A tyrosine flanked by two prolines marks the site on this target, the Ner winged helix-turn-helix DNA-binding domain-containing protein from Deltaproteobacteria bacterium RIFOXYD12_FULL_56_24. The binder is a 91-residue minibinder. All structures here are computed, and every effect on binding is judged from those models rather than measured.

Target: MDNQKPPQKPAERRAWIKYRLELAGYNFAKLSREHGLYRTAAKIALDKPYPRMERAIAEKIGVPPEVIWPERYQPVKQNSKRRRHKQ

Starting design: QLRLLLYVNENGNEEPDDDGEYVEVLENEVNSPSPILKRPVPKGTIVYFAAWDEKKPNSDPIGGEPYRLVLKESLTLREVVREALRIIKSQ

Folding the sequences together gives this model.
Amino acid sequence: MDNQKPPQKPAERRAWIKYRLELAGYNFAKLSREHGLYRTAAKIALDKPYPRMERAIAEKIGVPPEVIWPERYQPVKQNSKRRRHKQ
Amino acid sequence: QLRLLLYVNENGNEEPDDDGEYVEVLENEVNSPSPILKRPVPKGTIVYFAAWDEKKPNSDPIGGEPYRLVLKESLTLREVVREALRIIKSQ
């Protein structure tokens, strides 16, 4: 069990996050409740970008969120003149 | 358009587990002839859901938190999705 760097394959990363939270005394439901949210809030962060809960998870694990989910914190790699923009 | 995630717990008295599955539905596909959307969802089922604006993919979900719905009658999953969208849009 590698507990120093988060694996980047989705299933392995999910298991690693769950494990590291358990070491800190948390599961996803408990973490969500600590923040006054429904139990699924932390779990949603595993499935979709959710910066609020990503920070909460990262704080408990002791690893910055951009290290856990680097793909979600990359600068947008668009050198195109156009950003997709809300109309 | 909105992208909706729903966590549907068939056991209406239990909260979703960490390993529970989700259904993902784009708003413009709600009326599609999908077999998944035709499935019955029993009265009492607890549904947690969240949605994102497709134009803001790396942001918190609308409202910043998931929503909770408890079915007062048996519905199809399509009807559940419609109700979830109505709730989110009533913000």
């Amino acid at each position: 069990m590698d507990n120093q760097k988060p694996p980047q394959k989705p299933a392995e990363r999910r298991a690693w996050i769950k494990y590291r939270l358990e070491l800190a005394g948390y599961n996803f439901a408990k973490l969500s409740r600590e923040h006054g949210l429904y139990r699924t809030a932390a779990k949603i962060a595993l499935d979709k970008p959710y910066p609020r809960m990503e920070r909460a998870i990262a704080e408990k694990i002791g690893v910055p969120p951009e290290v856990i989910w680097p793909e979600r914190y990359q600068p947008v790699k668009q050198n195109s003149k156009r950003r997709r923009h809300k109309q | 358009q909105l992208r909706l995630l729903l966590y549907v717990n068939e056991n209406g008295n239990e909260e979703p587990d960490d390993d529970g599955e989700y259904v993902e539905v784009l708003e413009n596909e709600v009326n599609s002839p999908s077999p998944i959307l035709k499935r019955p969802v029993p009265k009492g089922t607890i549904v947690y859901f969240a949605a994102w604006d497709e134009k803001k993919p790396n942001s918190d979900p609308i409202g910043g938190e998931p929503y909770r719905l408890v079915l007062k009658e048996s519905l199809t999953l399509r009807e559940v999705v419609r109700e979830a969208l109505r709730i989110i849009k009533s913000q």

That tyrosine is the target's Tyr50, which lies in a loop between Lys48 and the helix carrying Arg52. Beside it, another target helix presents Thr40, Ala41, Lys43, Ile44 and Asp47, preceded by a loop bearing Leu37, Tyr38 and Arg39. The binder covers this largely basic surface with strands and loops. Each candidate adds mutations to the working design, the best so far, and is compared with it.

## Candidate 1: Lys56 and Gly64

The binder's Lys56 goes to Glu and Gly64 to Ser, both in loops. Lys56 has no regular partner, while the Gly64 backbone hydrogen-bonds to the target's Tyr50 and Arg52. With these mutations, the binder is predicted to bind less avidly, so they are dropped. Ser64 keeps the bonds and Glu56 finds no partner, but contacts with the target's Phe28, Thr40 and Lys43 fade, for no obvious local reason.

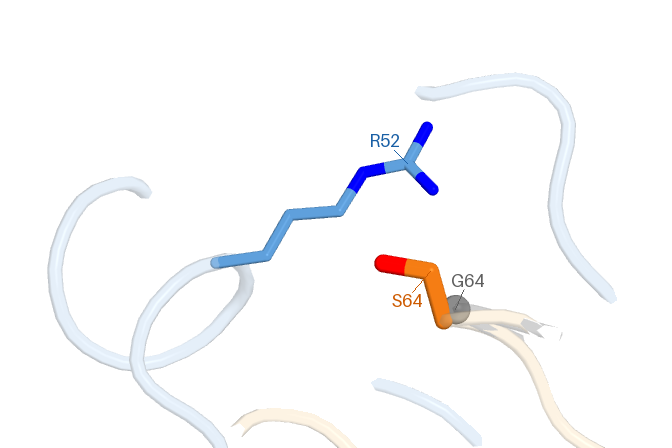
Gly64 to Ser near Arg52, with the old side chain gray, the new one orange and target residues blue. Dashes in these pictures mark polar contacts in a single prediction; the text counts only contacts that most of the models share.

## Candidate 2: Asp18 and Tyr67

Binder Asp18 goes to Ser and Tyr67 to Met. Asp18, in a loop, lies against the target's Phe28 and bonds through its backbone to Arg14; Tyr67, on the fourth strand, grazes target Tyr38. Per the model, the pair probably impairs recognition, and it is set aside. Met67 still grazes Tyr38, but Ser18 disengages and its neighbor Gly20 loses a hydrogen bond to target Lys43. The aspartate may help position this loop.

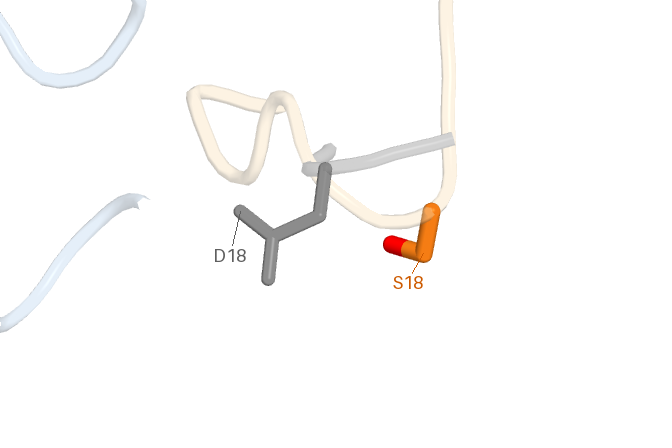
Asp18 to Ser, with the old binder laid onto the new pose and no target residue close enough to draw.

## Candidate 3: Glu15 and Asp18

In that same binder loop, Glu15 goes to Tyr and Asp18 to Leu. Glu15 rests against the target's Arg39, and Asp18 meets its Arg14 and Phe28. Predicted binding goes down, and the working design stays. Tyr15 only brushes Arg39, Leu18 only brushes target Lys43, and the Gly20 bond disappears again. Trading acids for greasier groups probably suits this basic patch poorly.

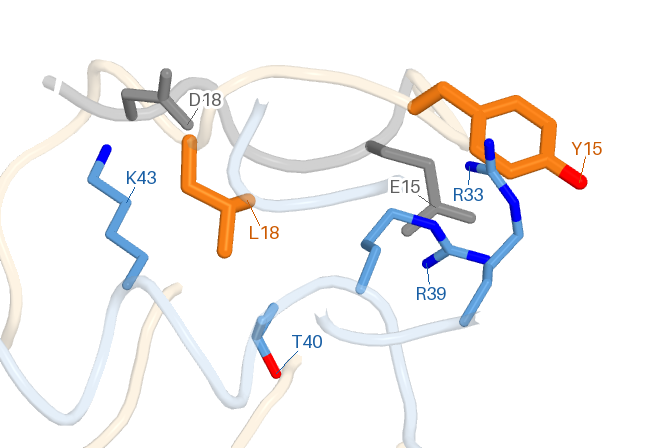
Glu15 to Tyr and Asp18 to Leu near target Arg33, Arg39, Thr40 and Lys43, with the old binder laid onto the new pose.

## Candidate 4: Arg3 and Asn58

Binder Arg3 goes to Trp and Asn58 to Phe. Arg3, on the first strand, sits near the like-charged target Lys48; loop residue Asn58 skims target Pro49 and Pro51. The variant shows a predicted loss in affinity relative to the working design, so neither mutation is kept. Trp3 does lie against Lys48, and Phe58 against target Pro49 and Arg72, but binder Gly64 lets go of Arg52 and Pro16 of Thr40. The added bulk may unsettle the fit.

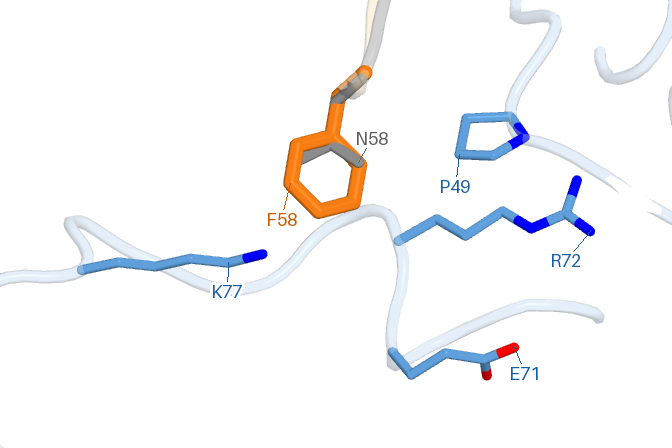
Asn58 to Phe among target Pro49, Glu71, Arg72 and Lys77.

## Candidate 5: Gly20 and Arg68

Binder Gly20 and Arg68 each go to Tyr. The Gly20 backbone bonds to target Lys43, and Arg68, on the fourth strand, leans on target Tyr38. This variant is predicted to bind less strongly and is discarded. Tyr68 preserves its contact, but Tyr20 gives up the bond for a glancing touch, and Gly64 again releases target Arg52. The loop may need glycine's flexibility to aim its backbone.

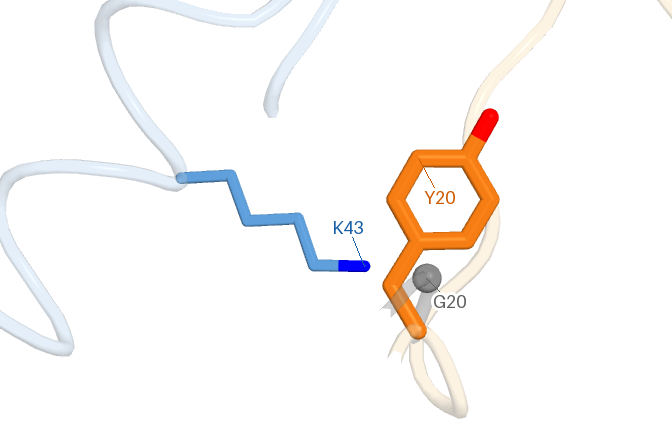
Gly20 to Tyr beside target Lys43.

## Candidate 6: Asp53 and Asp60

Binder Asp53 goes to Thr and Asp60 to Asn. Asp53, on the third strand, makes no lasting contact; loop residue Asp60 lies against target Tyr50 and hydrogen-bonds to the Arg52 backbone. The mutations are expected to lower affinity sharply and are rejected. No reliable binding arrangement emerges. A carboxylate accepts hydrogen bonds from backbone amides better than asparagine does, which may matter here, though Thr53 could also disturb the fold.

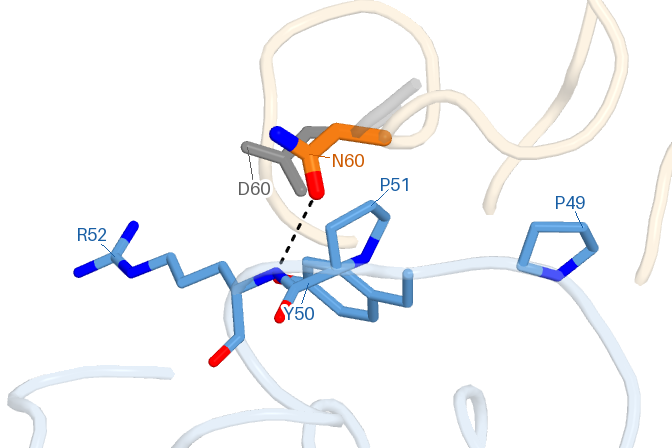
Asp60 to Asn by target Pro49, Tyr50, Pro51 and Arg52.

## Candidate 7: Pro61 and Glu65

Binder Pro61 goes to Arg and Glu65 to Gln. These loop residues rest on the target's Tyr50 and Leu37, respectively. The modelled binder may well bind far less avidly, and the working design stands. The complex is too uncertain to read contacts from. Proline both stiffens a loop and stacks well on aromatic rings, so its removal is a plausible cause.

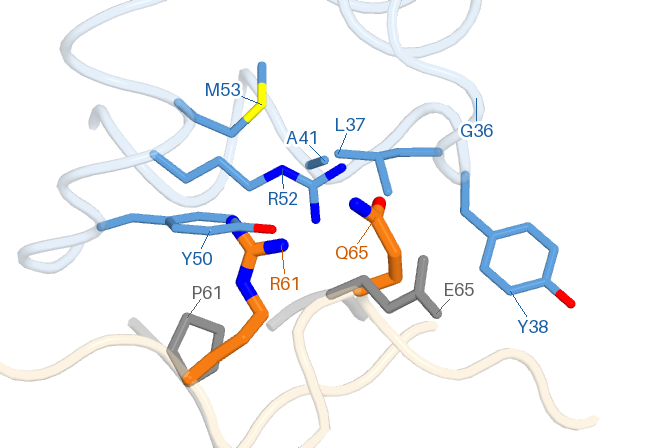
Pro61 to Arg and Glu65 to Gln, laid onto the earlier pose near target Leu37, Tyr38, Tyr50 and Arg52.

## Candidate 8: Asn58 and Pro61

Binder Asn58 goes to Phe and Pro61 to Trp. Asn58 skims the target's Pro49 and Pro51, and Pro61 meets the Tyr50 between them. Per the model, recognition is probably severely impaired, so both are dropped. The binder's placement is again uncertain. Since Phe58 allowed a defined complex in candidate 4, suspicion falls on losing the compact proline.

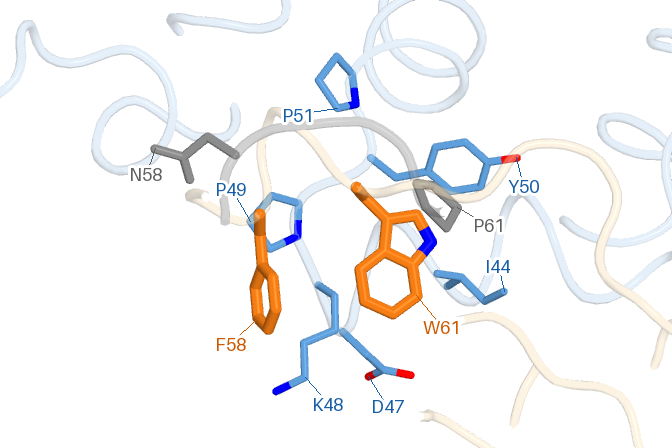
Asn58 to Phe and Pro61 to Trp, laid onto the earlier pose near target Lys48, Pro49, Tyr50 and Pro51.

## Candidate 9: Glu15 and Gly64

Binder Glu15 goes to Gln and Gly64 to Met. Glu15 contacts target Arg39, and Gly64 makes its backbone bonds to target Tyr50 and Arg52. Predicted binding falls steeply, and the pair is not kept. There is no trustworthy model of the complex. Position 64 may have little room, tolerating serine better than methionine, although neither was tested alone.

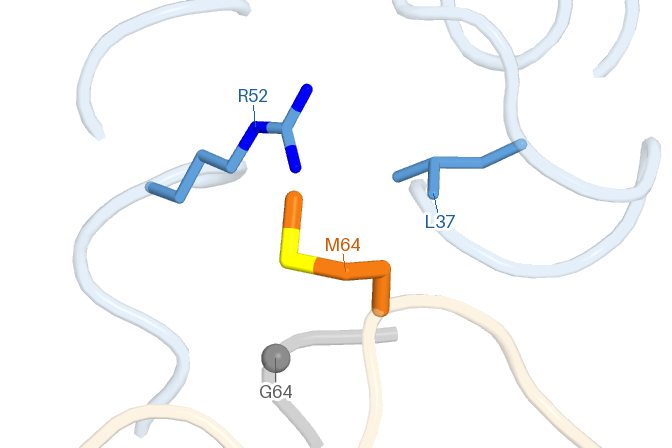
Gly64 to Met near target Leu37 and Arg52.

## Candidate 10: Leu5 and Asp60

Binder Leu5 goes to Ala and Asp60 to Ile. Leu5, on the first strand, touches target Lys48, while Asp60 holds target Tyr50 and Arg52. The variant shows a large loss in computed affinity, leaving the working design unchanged. The binder finds no convincing position. Isoleucine cannot make the aspartate's hydrogen bond, which fits candidate 6, though alanine also strips away nonpolar surface.

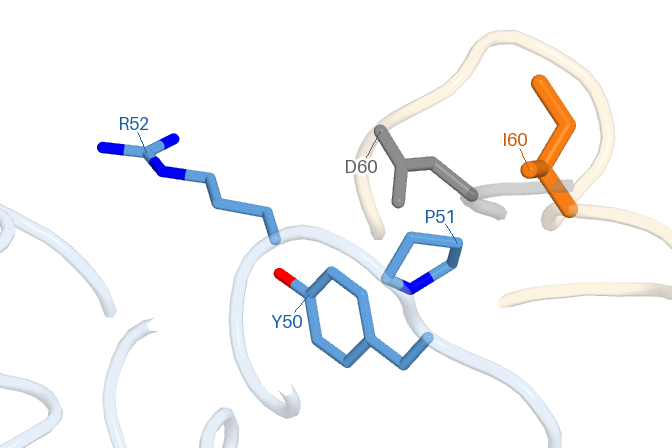
Asp60 to Ile beside target Tyr50, Pro51 and Arg52.

## Candidate 11: Lys56 and Tyr67

Binder Lys56 goes to Arg and Tyr67 to Lys. The first has no stable partner, and the second grazes target Tyr38. The variant is predicted to bind less strongly and is set aside. Neither new residue engages, and binder contacts with target Arg39 and Thr40 lapse. Losing a strand aromatic might loosen the sheet, but the contacts do not settle the cause.

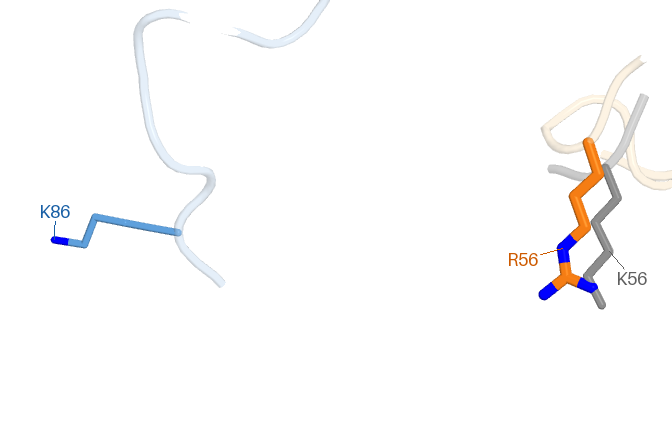
Lys56 to Arg with target Lys86.

## Candidate 12: Asp19 and Glu65

Binder Asp19 goes to Asn and Glu65 to Asp. Asp19, in the acidic loop, forms a salt bridge with target Lys18, and Glu65 rests on target Leu37. The pair is expected to lower affinity greatly and is rejected. Asn19 detaches, Asp65 makes only faint contacts, and the glycine bonds to target Lys43 and Arg52 break. Neutralizing Asp19 plausibly removes an anchor, though the shorter Asp65 may contribute.

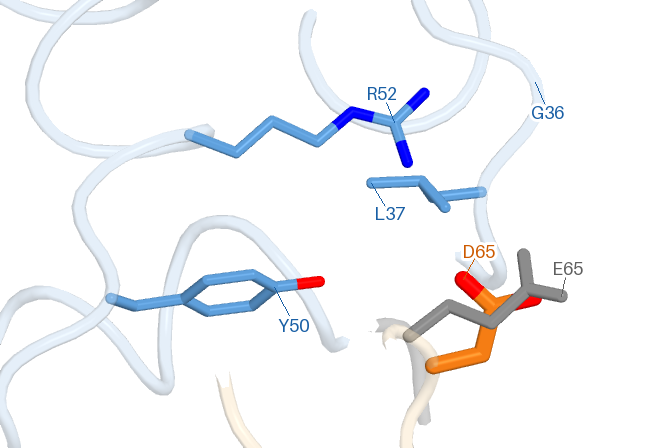
Glu65 to Asp among target Gly36, Leu37, Tyr50 and Arg52.

## Candidate 13: Leu5 and Trp52

Binder Leu5 goes to Val and Trp52 to Tyr. Both strand residues touch target Lys48; Trp52 also covers target Ile44 and hydrogen-bonds to the Pro49 backbone. The modelled binder may well bind more avidly, and this becomes the working design. Both still meet Lys48, and Tyr52 keeps the bond while lying against Pro49. Binder Asp19 gains a salt bridge to target Lys43. Smaller side chains, including strand-favoring valine, may seat the sheet better.

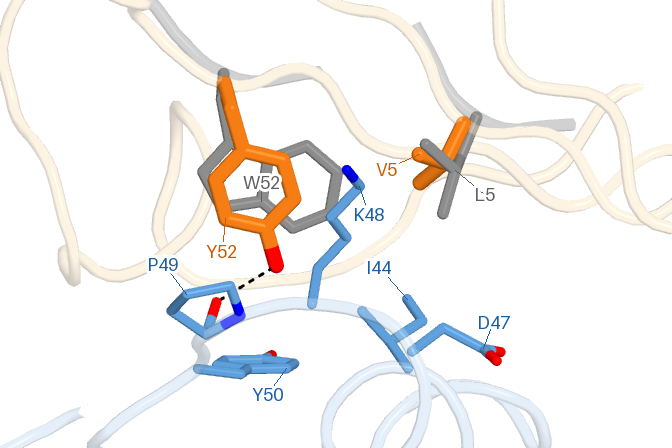
Leu5 to Val and Trp52 to Tyr against target Ile44, Asp47, Lys48, Pro49 and Tyr50.

## Candidate 14: Ser59 and Glu65

Binder Ser59 goes to Glu and Glu65 to Lys. Ser59, in the loop, skims target Pro49 and Pro51, and Glu65 still touches target Leu37. Per the model, the pair probably enhances recognition, and both are carried forward. Glu59 remains peripheral, Lys65 only brushes target Leu37 and Tyr50, and binder Asn58 withdraws from target Pro49 and Arg72. These contacts do not explain the gain.

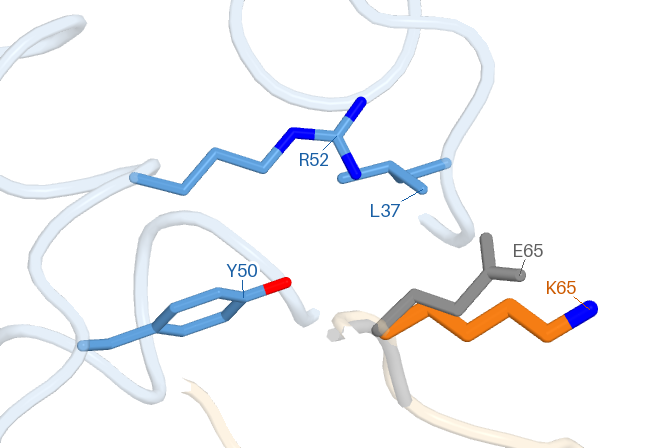
Glu65 to Lys near target Leu37, Tyr50 and Arg52.

## Candidate 15: Pro16 and Pro66

Binder Pro16 goes to Asp and Pro66 to Thr, both in loops. The Pro16 backbone now bonds to target Arg39, and Pro66 sits on target Ala41 and Ile44. Predicted binding goes up, and both join the working design. Asp16 keeps the bond and adds negative charge near Arg39. Thr66 leaves Ile44 but hydrogen-bonds to the target's Tyr38 backbone. Binder Val5 reaches Ile44, Tyr7 gains a bond to the target's Lys43 backbone, and Gly64 releases Tyr50. Better polar pairing may account for the gain.

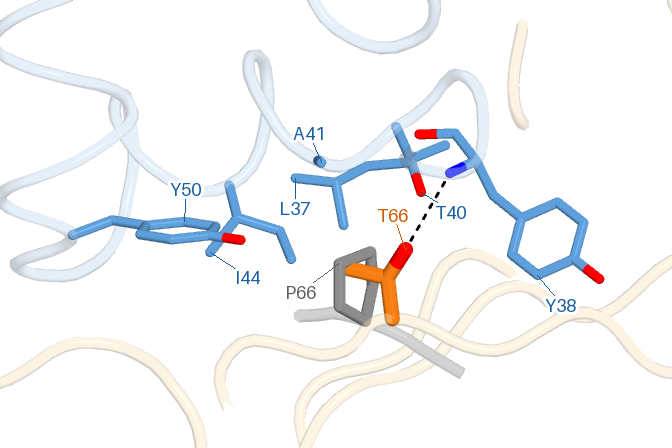
Pro66 to Thr among target Leu37, Tyr38, Thr40, Ala41, Ile44 and Tyr50.

## Candidate 16: Asn9 and Glu15

Binder Asn9, on the first strand, and Glu15 each go to Asp. Neither has a regular target partner at this stage. The variant shows a loss in predicted affinity, so both mutations are dropped. Asp9 forms a salt bridge with target Arg39, but binder Glu14 loses its backbone bond to that arginine and Asp17 its bridge to target Lys18. The new acid may compete with the loop for Arg39.

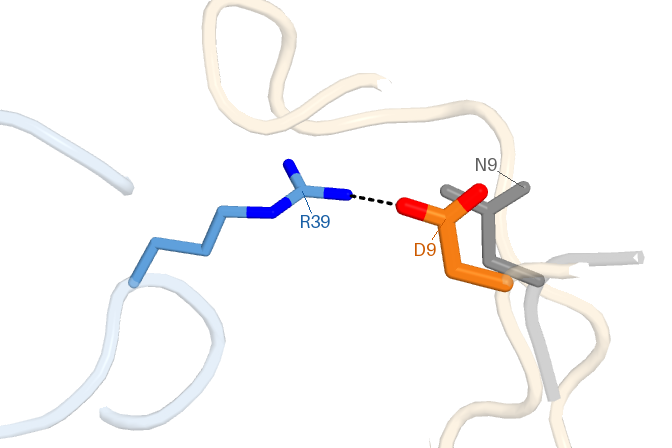
Asn9 to Asp beside target Arg39.

## Candidate 17: Glu15 and Lys89

Binder Glu15 goes to Asp and Lys89, in the helix, to Leu. Neither engages the target. The variant is predicted to bind about as strongly, and the working design is retained. Both positions stay out of contact, though Tyr7 loses its bond to the target's Lys43 backbone. Asp15 seems tolerated, which points toward Asp9 as the trouble in candidate 16.

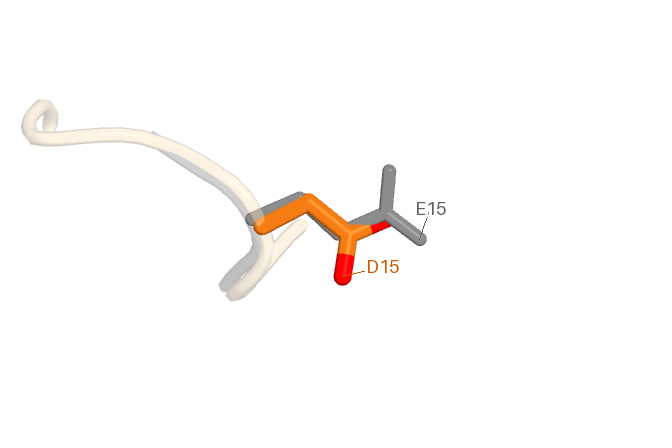
Glu15 to Asp, with no target residue close enough to draw.

## Candidate 18: Tyr52 and Thr66

Binder Tyr52 goes to Trp and Thr66 to Pro, restoring the starting residues. Tyr52 covers target Ile44, Lys48 and Pro49, while Thr66 meets target Tyr38 and Ala41. The reversal is expected to leave affinity roughly intact and is not adopted. Trp52 keeps the Pro49 hydrogen bond, and Pro66 trades the Tyr38 bond for contact with Ile44. The earlier gains may therefore owe more to Val5 and Asp16, though neither was isolated.

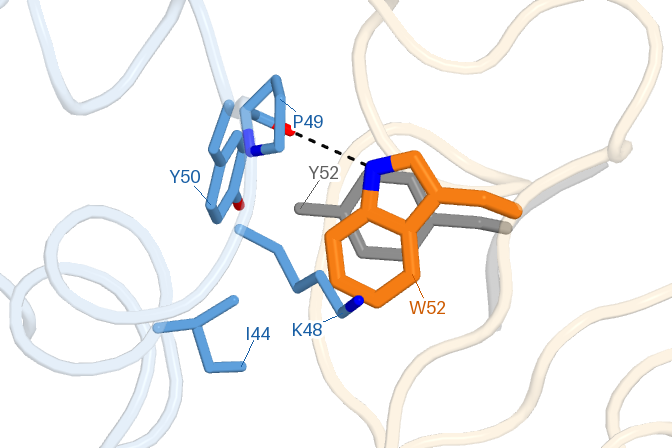
Tyr52 to Trp against target Ile44, Lys48, Pro49 and Tyr50.

## What the target wants

The best design is candidate 15, carrying Val5, Asp16, Tyr52, Glu59, Lys65 and Thr66. Its modelled interface is confident, and it is predicted to bind far better than the start.

Final design: QLRLVLYVNENGNEEDDDDGEYVEVLENEVNSPSPILKRPVPKGTIVYFAAYDEKKPNEDPIGGKTYRLVLKESLTLREVVREALRIIKSQ

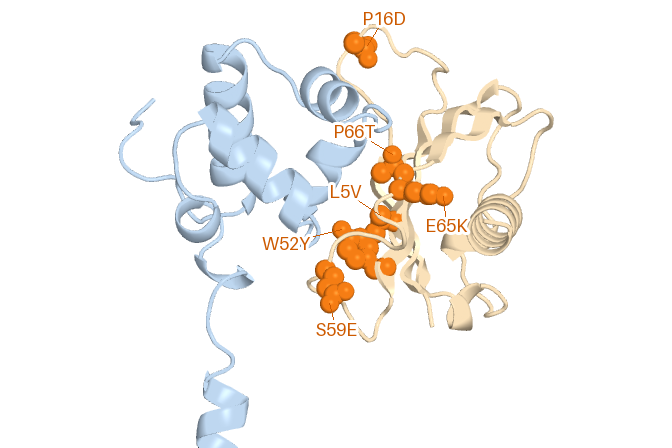
The final complex, with the target pale blue, the binder pale orange and side chains that differ from the start as orange spheres.

At the target's Tyr50 and Arg52, the predictions favor keeping binder Asp60 as a hydrogen-bond acceptor, Pro61 against the ring and a small residue at 64. Over the target's Ile44, Lys48 and Pro49, they favor valine at binder position 5 and a hydrogen-bonding aromatic, Tyr or Trp, at 52, with Glu24 pairing with the lysine. Binder Tyr7, Tyr22 and Tyr48, never varied, cover the stretch from target Arg39 to Asp47. Either Thr or Pro at binder position 66 suits target Ala41.

The target's Lys18, Arg39 and Lys43 appear to want an acidic loop, with Asp17 and Asp19 forming salt bridges and Glu14 and Asp16 offering backbone bonds. The predictions argue against stripping acids from binder positions 18 and 19, adding bulk at 20, 61 or 64, or replacing Asp60, although all of these were tried only in pairs. They also warn against a new contact that displaces existing ones, as Asp9 seems to do.